Mutating a minibinder against the esterase YqiA

The target is the esterase YqiA from Gammaproteobacteria: MQKILLSLHGYHSSPGSLKARLMSSYLAEHFPEISFLCPQLPCQPEKMWTLIESVFEQYKGAEIAVMGSSLGGYLAANASEQYGVKVVLINPAVLPYCLLQQYTGMQTHPYTQESYRIDENYLQQLRKLAVKELSDRQKYWVLLQKKDEVLNYQEAFDKFQGCKITCEEGGDHSFIGFERFLPDIIKFLF

The starting design is a 66-residue minibinder: MTPEEILNIAQKKAVELKEENKGGPDPEQTTYKEMKERIKELLKENGFSEEETEIVTKIFLLFMFS

This is the structural model for those sequences.
């Protein structure tokens, strides 16, 4: 059975992100039988989700697990609920539409150069992807750093109560020292 | 400059710094710290309040370091 790790990056990030590169290199060296996928997510939440759906359709029958950071964590939680897959969430967003509501307007993606607008339609697309109830808490491992100044870690801690949680006292939004967790993430997911 | 223009400038600089720092000892954290300071300075130089500066800085960090 084919094994696939789907990695979901954040908003204006890319498949070249540090976390994706670290995991890709780790899998190439230690678990070459696990395929690593980190697609470039489009800017609109509906299109992000359509892309994720296409991965699950394309690889129907494979053992798919997901990891996601920040917004990618928000999406990964929805993937767990929709497809019953194990997920690792790294400093995940829980209410990203609340934060983005404070700053709407034109955006330009710094890697793809796509222009788009964060507006009420954008925020509603994002709200539709929210996980309201967790169906199987054993599917989740949530990694948090309490000094994340962008997202209040307590929101994720509270939402994912009963899941496996690692909650470190320091850190920041980027999740300092992510490479420490690579072996344990793979053991949890596969 | 508008917040949108400042955000676009900061994002382009963050991409550049991530590439420059790629081979260094703590590339993501080094870029994070420098860019957080830089965007706050740009916002303050352009007359934004402390509250506005905090909001736009959080959006920037959410975008670039997730």
């Amino acid at each position: 059975m084919q094994k696939i790790l789907l990695s979901l990056h954040g908003y204006h990030s890319s498949p070249g992100s540090l976390k994706a590169r670290l995991m890709s290199s780790y899998l190439a060296e230690h678990f070459p039988e696990i395929s690593f996928l980190c697609p470039q997510l489009p800017c609109q939440p509906e299109k992000m989700w359509t892309l994720i759906e296409s991965v699950f359709e394309q690889y129907k029958g494979a053992e798919i697990a997901v990891m996601g950071s920040s917004l990618g964590g928000y999406l990964a939680a929805n993937a767990s609920e929709q497809y019953g897959v194990k997920v690792v969430l790294i400093n995940p967003a829980v209410l990203p539409y609340c934060l983005l509501q404070q700053y709407t307007g034109m955006q330009t993606h710094p890697y793809t150069q796509e222009s788009y607008r964060i507006d009420e339609n954008y925020l509603q697309q994002l709200r539709k992807l929210a996980v309201k109830e967790l169906s199987d808490r054993q599917k989740y491992w949530v990694l948090l750093q309490k000094k994340d100044e962008v997202l209040n870690y307590q929101e994720a801690f509270d939402k994912f109560q009963g899941c496996k949680i690692t909650c470190e006292e320091g850190g920041d939004h980027s999740f300092i020292g992510f490479e420490r967790f690579l072996p344990d993430i793979i053991k949890f997911l596969f | 400059m508008t917040p949108e223009e400042i955000l676009n400038i900061a994002q382009k600089k963050a991409v550049e710094l991530k590439e420059e720092n790629k081979g260094g000892p703590d590339p993501e954290q080094t870029t994070y710290k420098e860019m957080k300071e830089r965007i706050k300075e740009l916002l303050k130089e352009n007359g934004f309040s402390e509250e506005e500066t905090e909001i736009v800085t959080k959006i920037f960090l959410l975008f670039m370091f997730s």

Every structure and outcome here comes from computation, not from an assay.

1. We begin with binder mutations N8->D and Q29->R. Predicted affinity is higher, so this design becomes the incumbent, the best so far and the basis for the next step. Position 8 only grazes target T108, before and after. In helix 2, R29 keeps the glutamine's contact with target I176 and adds a salt bridge to target D172. That charge pair may contribute, although the two mutations are not separated.

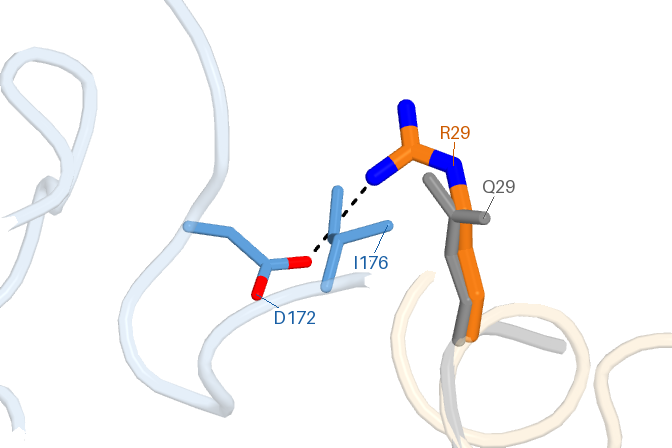
Q29->R beside target D172 and I176, with the old side chain in gray, the new one in orange and target residues in blue. The close-ups each come from a single predicted structure, whose polar contacts are dashed; some don't hold up in repeat predictions, and the text doesn't count them.

2. Next come Q11->I and R29->Q, which together are expected to hurt. In helix 1, isoleucine still rests on target P110, but it cannot make the glutamine's hydrogen bond to target H12. Reverting position 29 also removes the bridge to target D172. Either loss could matter, and we keep the incumbent.

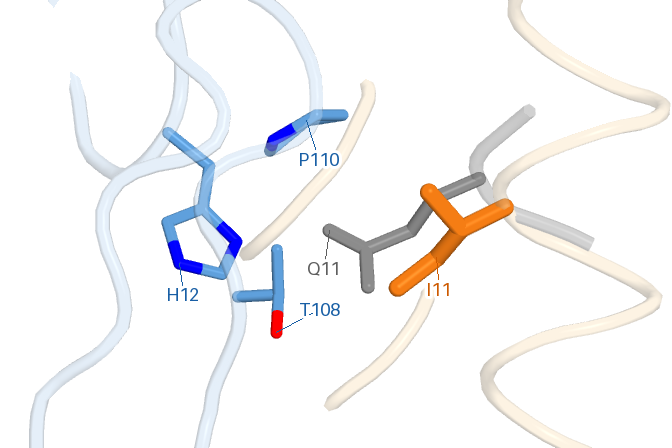
Q11->I with target H12, T108 and P110.

3. Now take P3->K and L62->F. The pair is computed to be favorable, and both are carried forward. K3 lies against target Y103, which the proline only brushed. In helix 3, F62 keeps the leucine's contacts with target Y11, L99 and V150 and also reaches L100 and L151. The larger ring plausibly fills this hydrophobic patch better, though K3 may share the credit.

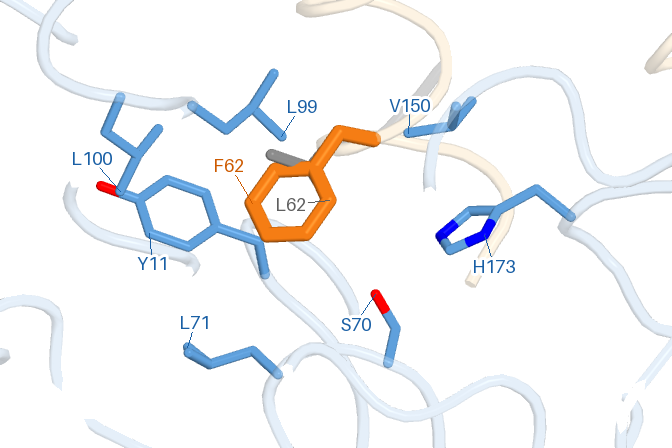
L62->F among target Y11, S70, L71, L99, L100, V150 and H173.

4. This step combines K18->Y, R29->N and F62->Y. Predicted affinity is far lower, and the incumbent stays. The binder shifts on the target. Y18 gains contacts with target S17, L18 and Y111, but N29 lets go of target I176. Y62 leaves target Y11, L99, L100 and L151, and sits against E149 and V150. A hydroxyl may be unwelcome in that nonpolar patch, but three mutations and a changed pose make this uncertain.

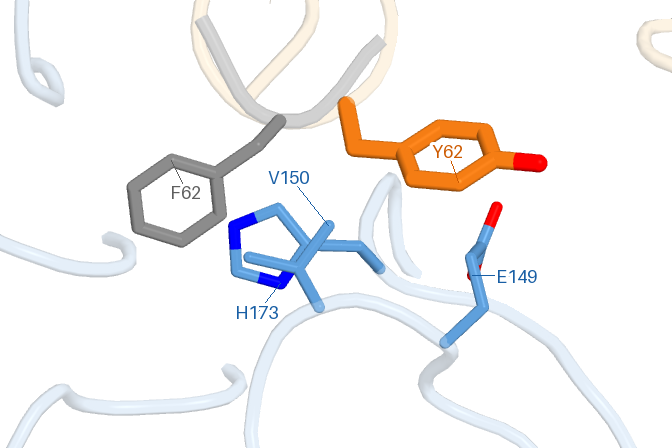
F62->Y near target E149, V150 and H173, with the old binder laid onto the new pose.

5. At the binder's C-terminus we try F65->L and S66->N. The result is computed to be unfavorable, so neither is kept. L65 gives up a backbone hydrogen bond with target S174 and makes one to H173. N66 adds hydrogen bonds to target S13 and the backbone of G10 and Y11. Those gains do not explain the decline, although elsewhere binder Y32 loses contact with target D172.

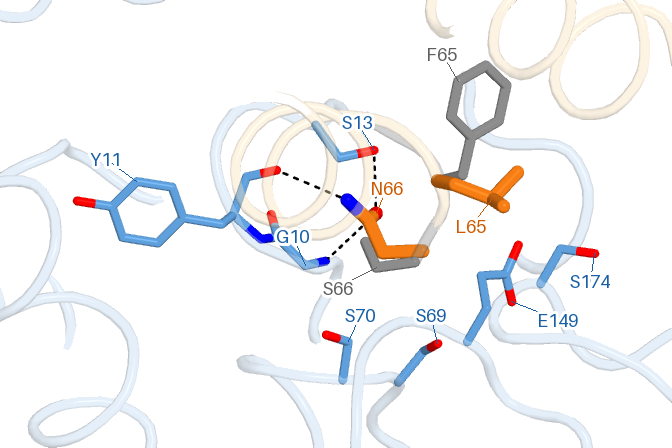
S66->N and F65->L with target G10, Y11, S13, S69, S70, E149 and S174.

6. Here the mutations are L7->E, L61->Y and F63->V. They are expected to hurt badly, and we discard them. In the incumbent, L7 lies on target Y103, L61 on target E149 and V150, and F63 on target Y11, H12 and Q107. The variant cannot be placed reliably on the target, so there are no new contacts to read. Disturbing three hydrophobic side chains at once is probably too much.

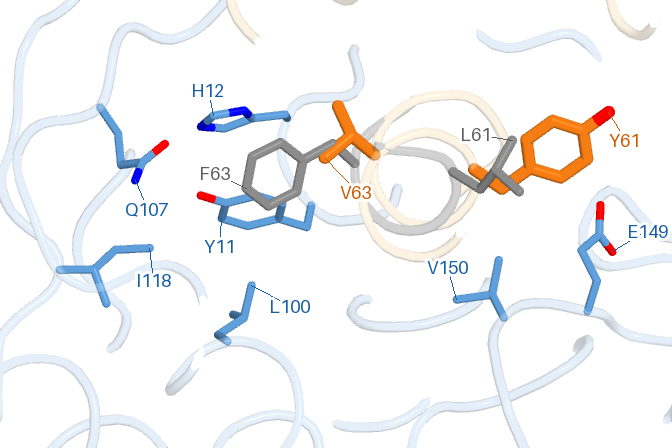
F63->V and L61->Y with target Y11, H12, L100, Q107, I118, E149 and V150.

7. With Y32->F and F63->Y, predicted affinity falls sharply, and the incumbent holds. Again the binder's placement is uncertain. Chemically, one hydroxyl is removed and another added. F32 cannot make the tyrosine's side-chain hydrogen bond to target E149, while Y63 brings a polar group to a ring that sat against target Y11 and H12. Either could be responsible.

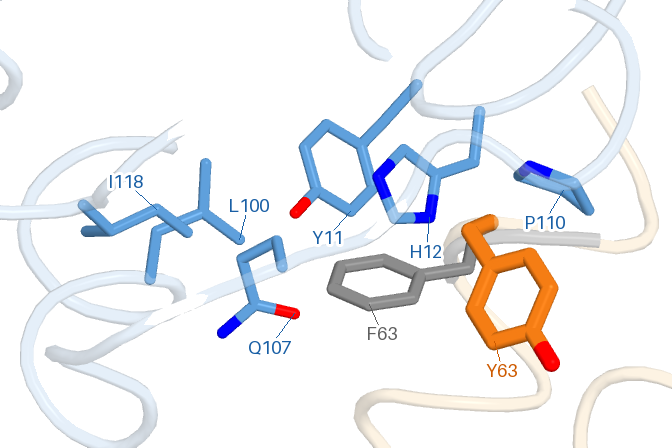
F63->Y with target Y11, H12, L100, Q107, P110 and I118.

8. We turn to K3->F and Y32->D. These are expected to hurt, and are dropped. F3 touches target Y103 just as the lysine does. D32, however, has no lasting contact, whereas the tyrosine hydrogen-bonds to target E149 and lies against E149 and D172. Losing that long aromatic side chain is the likelier cause, and an aspartate is a poor match for two acidic neighbors.

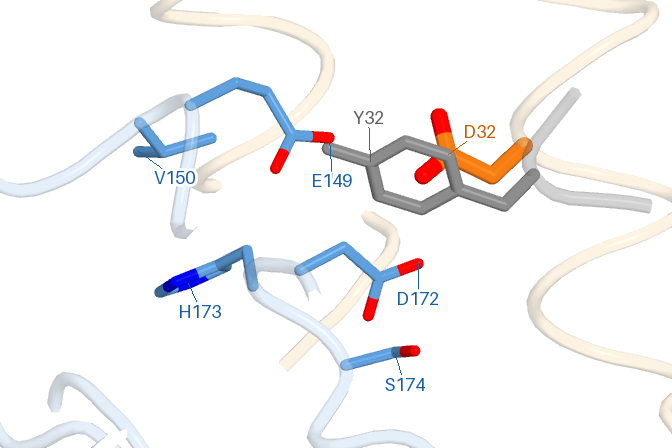
Y32->D with target E149, V150, D172, H173 and S174.

9. The next set is V15->I, L61->Q and F63->L. It is computed to be strongly unfavorable, leaving the incumbent in place. I15 keeps the valine's contacts with target P110 and Y111. Q61 hydrogen-bonds to target E149 and still touches V150. L63 stays on target Y11 and H12 but no longer reaches Q107, and neighboring binder F62 loses target Y11. This suggests that weaker hydrophobic packing along helix 3 outweighs the new hydrogen bond.

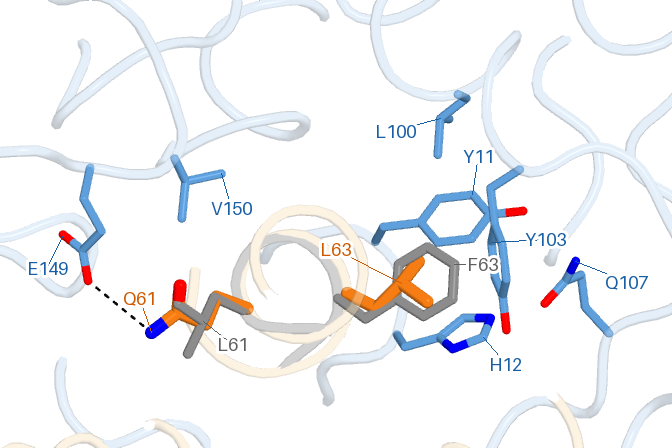
F63->L and L61->Q with target Y11, H12, L100, Y103, Q107, E149 and V150.

10. For K3->E with S66->H, predicted affinity is lower, and we keep neither. E3 adds a hydrogen bond to target Y103. H66 settles against target G10, S13 and S70 and hydrogen-bonds to the backbone of Y11, while binder F65 trades its backbone bond with target S174 for one to H173. The contacts offer no clear reason for the loss.

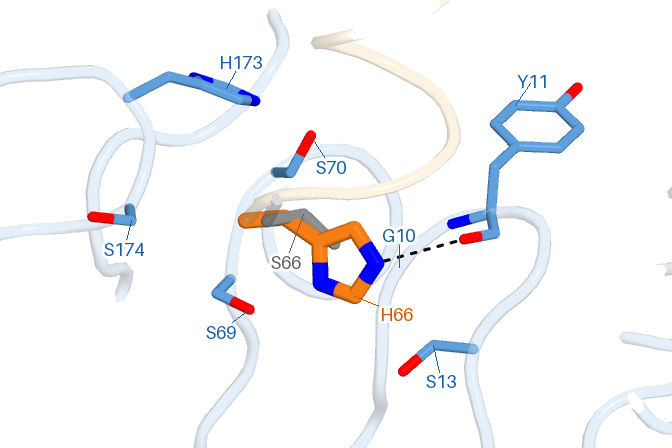
S66->H with target G10, Y11, S13, S69, S70, H173 and S174.

11. Now we pair Y32->I with F65->L. This is computed to be unfavorable, so the incumbent remains. I32 fails to hold target E149 or D172, and binder K36 loses its salt bridge to that same E149. L65 touches target H173 but lacks the backbone bond with S174. Hydrophobicity alone does not seem enough at position 32, though the two effects are mixed.

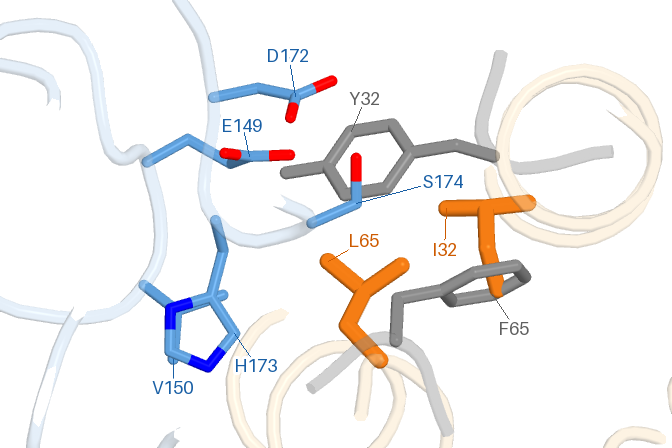
F65->L and Y32->I with target E149, V150, D172, H173 and S174.

12. Consider L7->F and L61->E. Together they are expected to hurt a great deal, and both are set aside. Despite its size, F7 does not keep the leucine's contact with target Y103. E61 only skims target E149 and V150, where the leucine sits snugly. An acid probably suits neither a like charge nor a nonpolar valine, but either mutation could drive the drop.

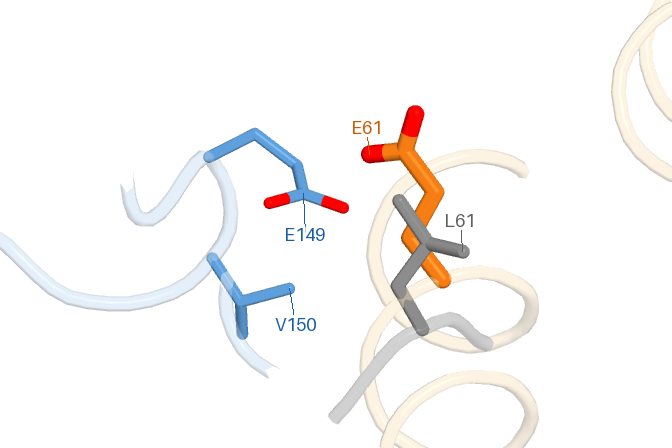
L61->E beside target E149 and V150.

13. This step makes R29->E and M64->I. Predicted affinity is essentially unchanged, so the incumbent is retained. E29 lies on target I176 as the arginine does, and I64 takes over the methionine's contact with target P110. The arginine's bridge to target D172 is already absent in this incumbent. Tolerating a charge reversal suggests that a positive charge at 29 is not essential.

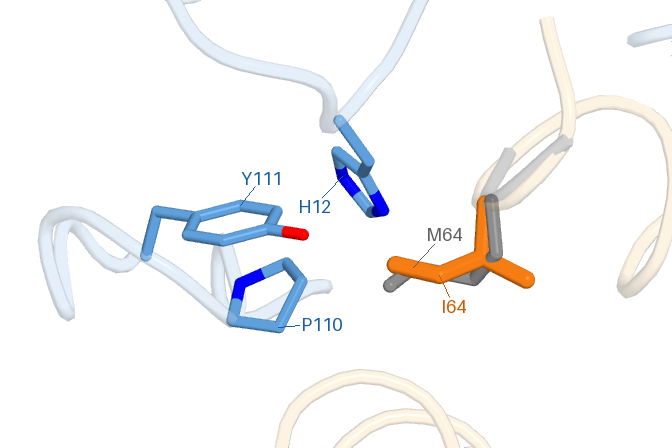
M64->I with target H12, P110 and Y111.

14. Then come L7->K and M64->L. The combination is computed to be highly unfavorable and goes no further. K7 still touches target Y103, but puts a charge where there was a purely nonpolar side chain. L64 loses target P110, which both methionine and isoleucine reach, and binder L61 slips off target E149. Side-chain shape may matter at 64, but we cannot separate it from the mutation at 7.

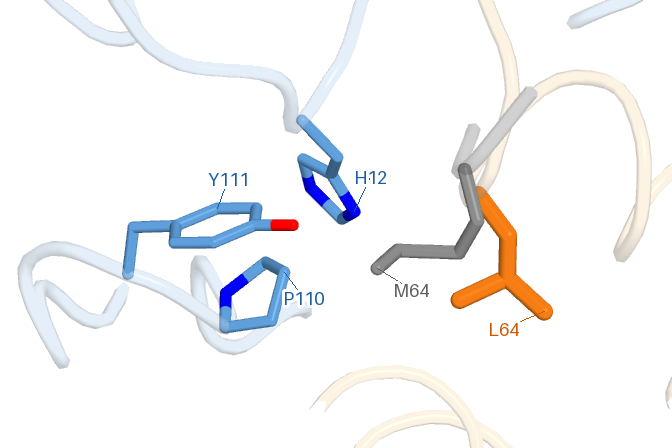
M64->L with target H12, P110 and Y111.

15. Under Y32->K, L61->Q and F63->I, predicted affinity is much lower, and the incumbent stands. No dependable binding arrangement emerges. The mutations remove the tyrosine that meets target E149 and D172, the leucine on target V150, and the phenylalanine on target Y11 and H12. Lysine could in principle pair with those acids, but any such benefit appears insufficient here.

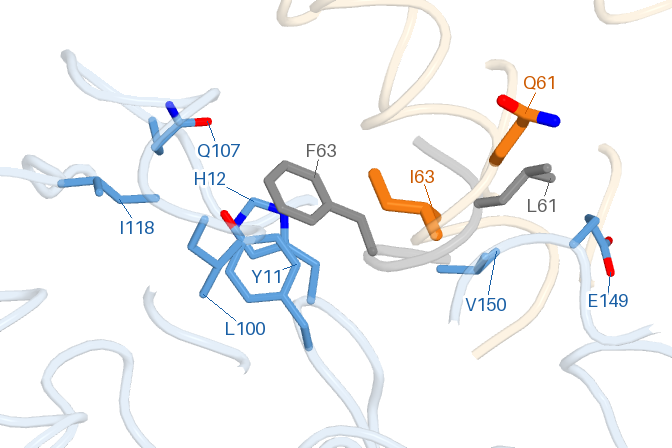
F63->I and L61->Q with target Y11, H12, L100, Q107, I118, E149 and V150.

16. We move to E4->Q, K18->Q and P27->K. These are expected to help, and all three enter the incumbent. In helix 1, E4 and K18 had only marginal contacts. Q4 now hydrogen-bonds to target Y103 and Q107, and Q18 to target Y111. Position 27 stays clear of the target, but nearby binder P25 gains target E179, and binder Y32 gains target H173 and S174. The amides, which both donate and accept hydrogen bonds, may suit these partners, though replacing the proline could also reposition helix 2.

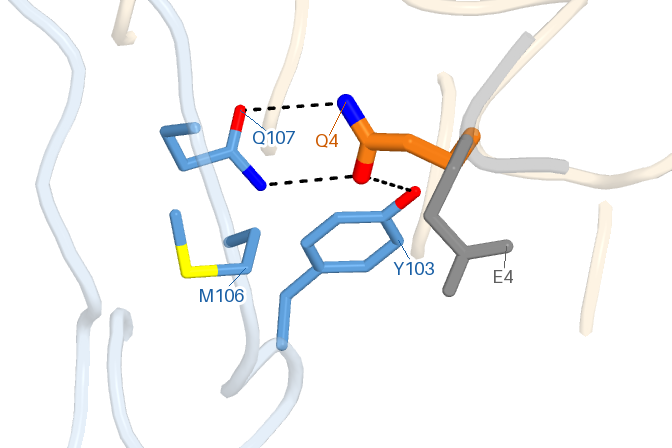
E4->Q with target Y103, M106 and Q107.

17. On this design we try E51->K, F65->L and S66->N. Predicted affinity goes down, so we reject them. Position 51 has no persistent target contact either way. L65 moves closer to target H173 and S174, and N66 hydrogen-bonds to target S13 but loses the serine's backbone bonds to target K19 and S69. Meanwhile, binder Y32 releases target E149 and D172. The tail's new contacts may come at the tyrosine's expense.

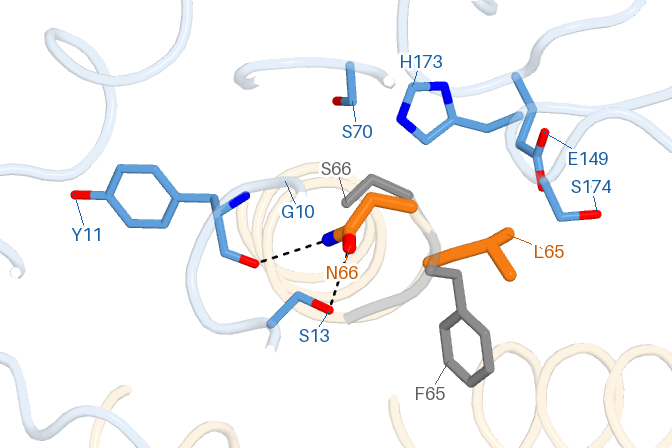
S66->N and F65->L with target G10, Y11, S13, S70, E149, H173 and S174.

18. Take E28->A and F65->L. The pair is expected to hurt, and the incumbent is unchanged. The short A28 hardly reaches target L18, which the glutamate lies against. L65 engages target H173 and S174 while binder Y32 loses both, suggesting competition for that surface. Every step containing F65->L fares worse in the predictions, although it is never tested alone.

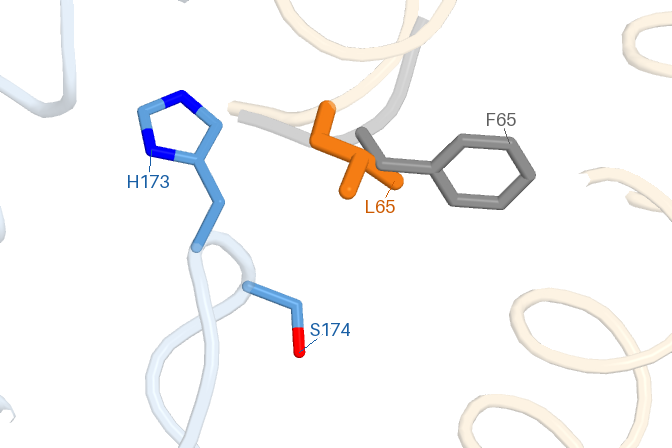
F65->L beside target H173 and S174.

The best design overall comes from step 16, with predicted affinity far higher than at the start and a confidently modelled interface. It carries P3->K, E4->Q, N8->D, K18->Q, P27->K, Q29->R and L62->F.

Its sequence is: MTKQEILDIAQKKAVELQEENKGGPDKERTTYKEMKERIKELLKENGFSEEETEIVTKIFLFFMFS

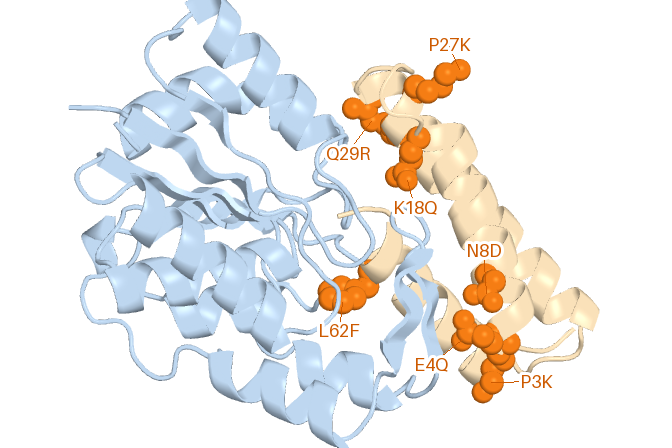
The whole final complex, with the target in pale blue, the binder in pale orange and side chains that differ from the start as orange spheres.

So what does YqiA want from a binder? Since the mutations come in groups, each preference is an inference. The predictions favor a hydrophobic helix 3, with F62 against target Y11, L99, L100, V150 and L151, F63 against target Y11 and H12, and L61 on target V150. At binder position 64, they accept methionine or isoleucine against target P110.

Around that core, they favor leucine at binder position 7 on target Y103, and glutamines at 4, 11 and 18 that hydrogen-bond to target Y103 and Q107, H12, and Y111, respectively. In helix 2, they favor Y32 and K36 holding target E149. Binder position 29 appears to accept either charge on a long side chain that reaches target I176.

The predictions argue against tyrosine at binder positions 62 and 63, smaller side chains at 63, polar or charged ones at 7 and 61, and replacing Y32. They also favor leaving the tail as F65 and S66, where additional contacts do not bring higher predicted affinity.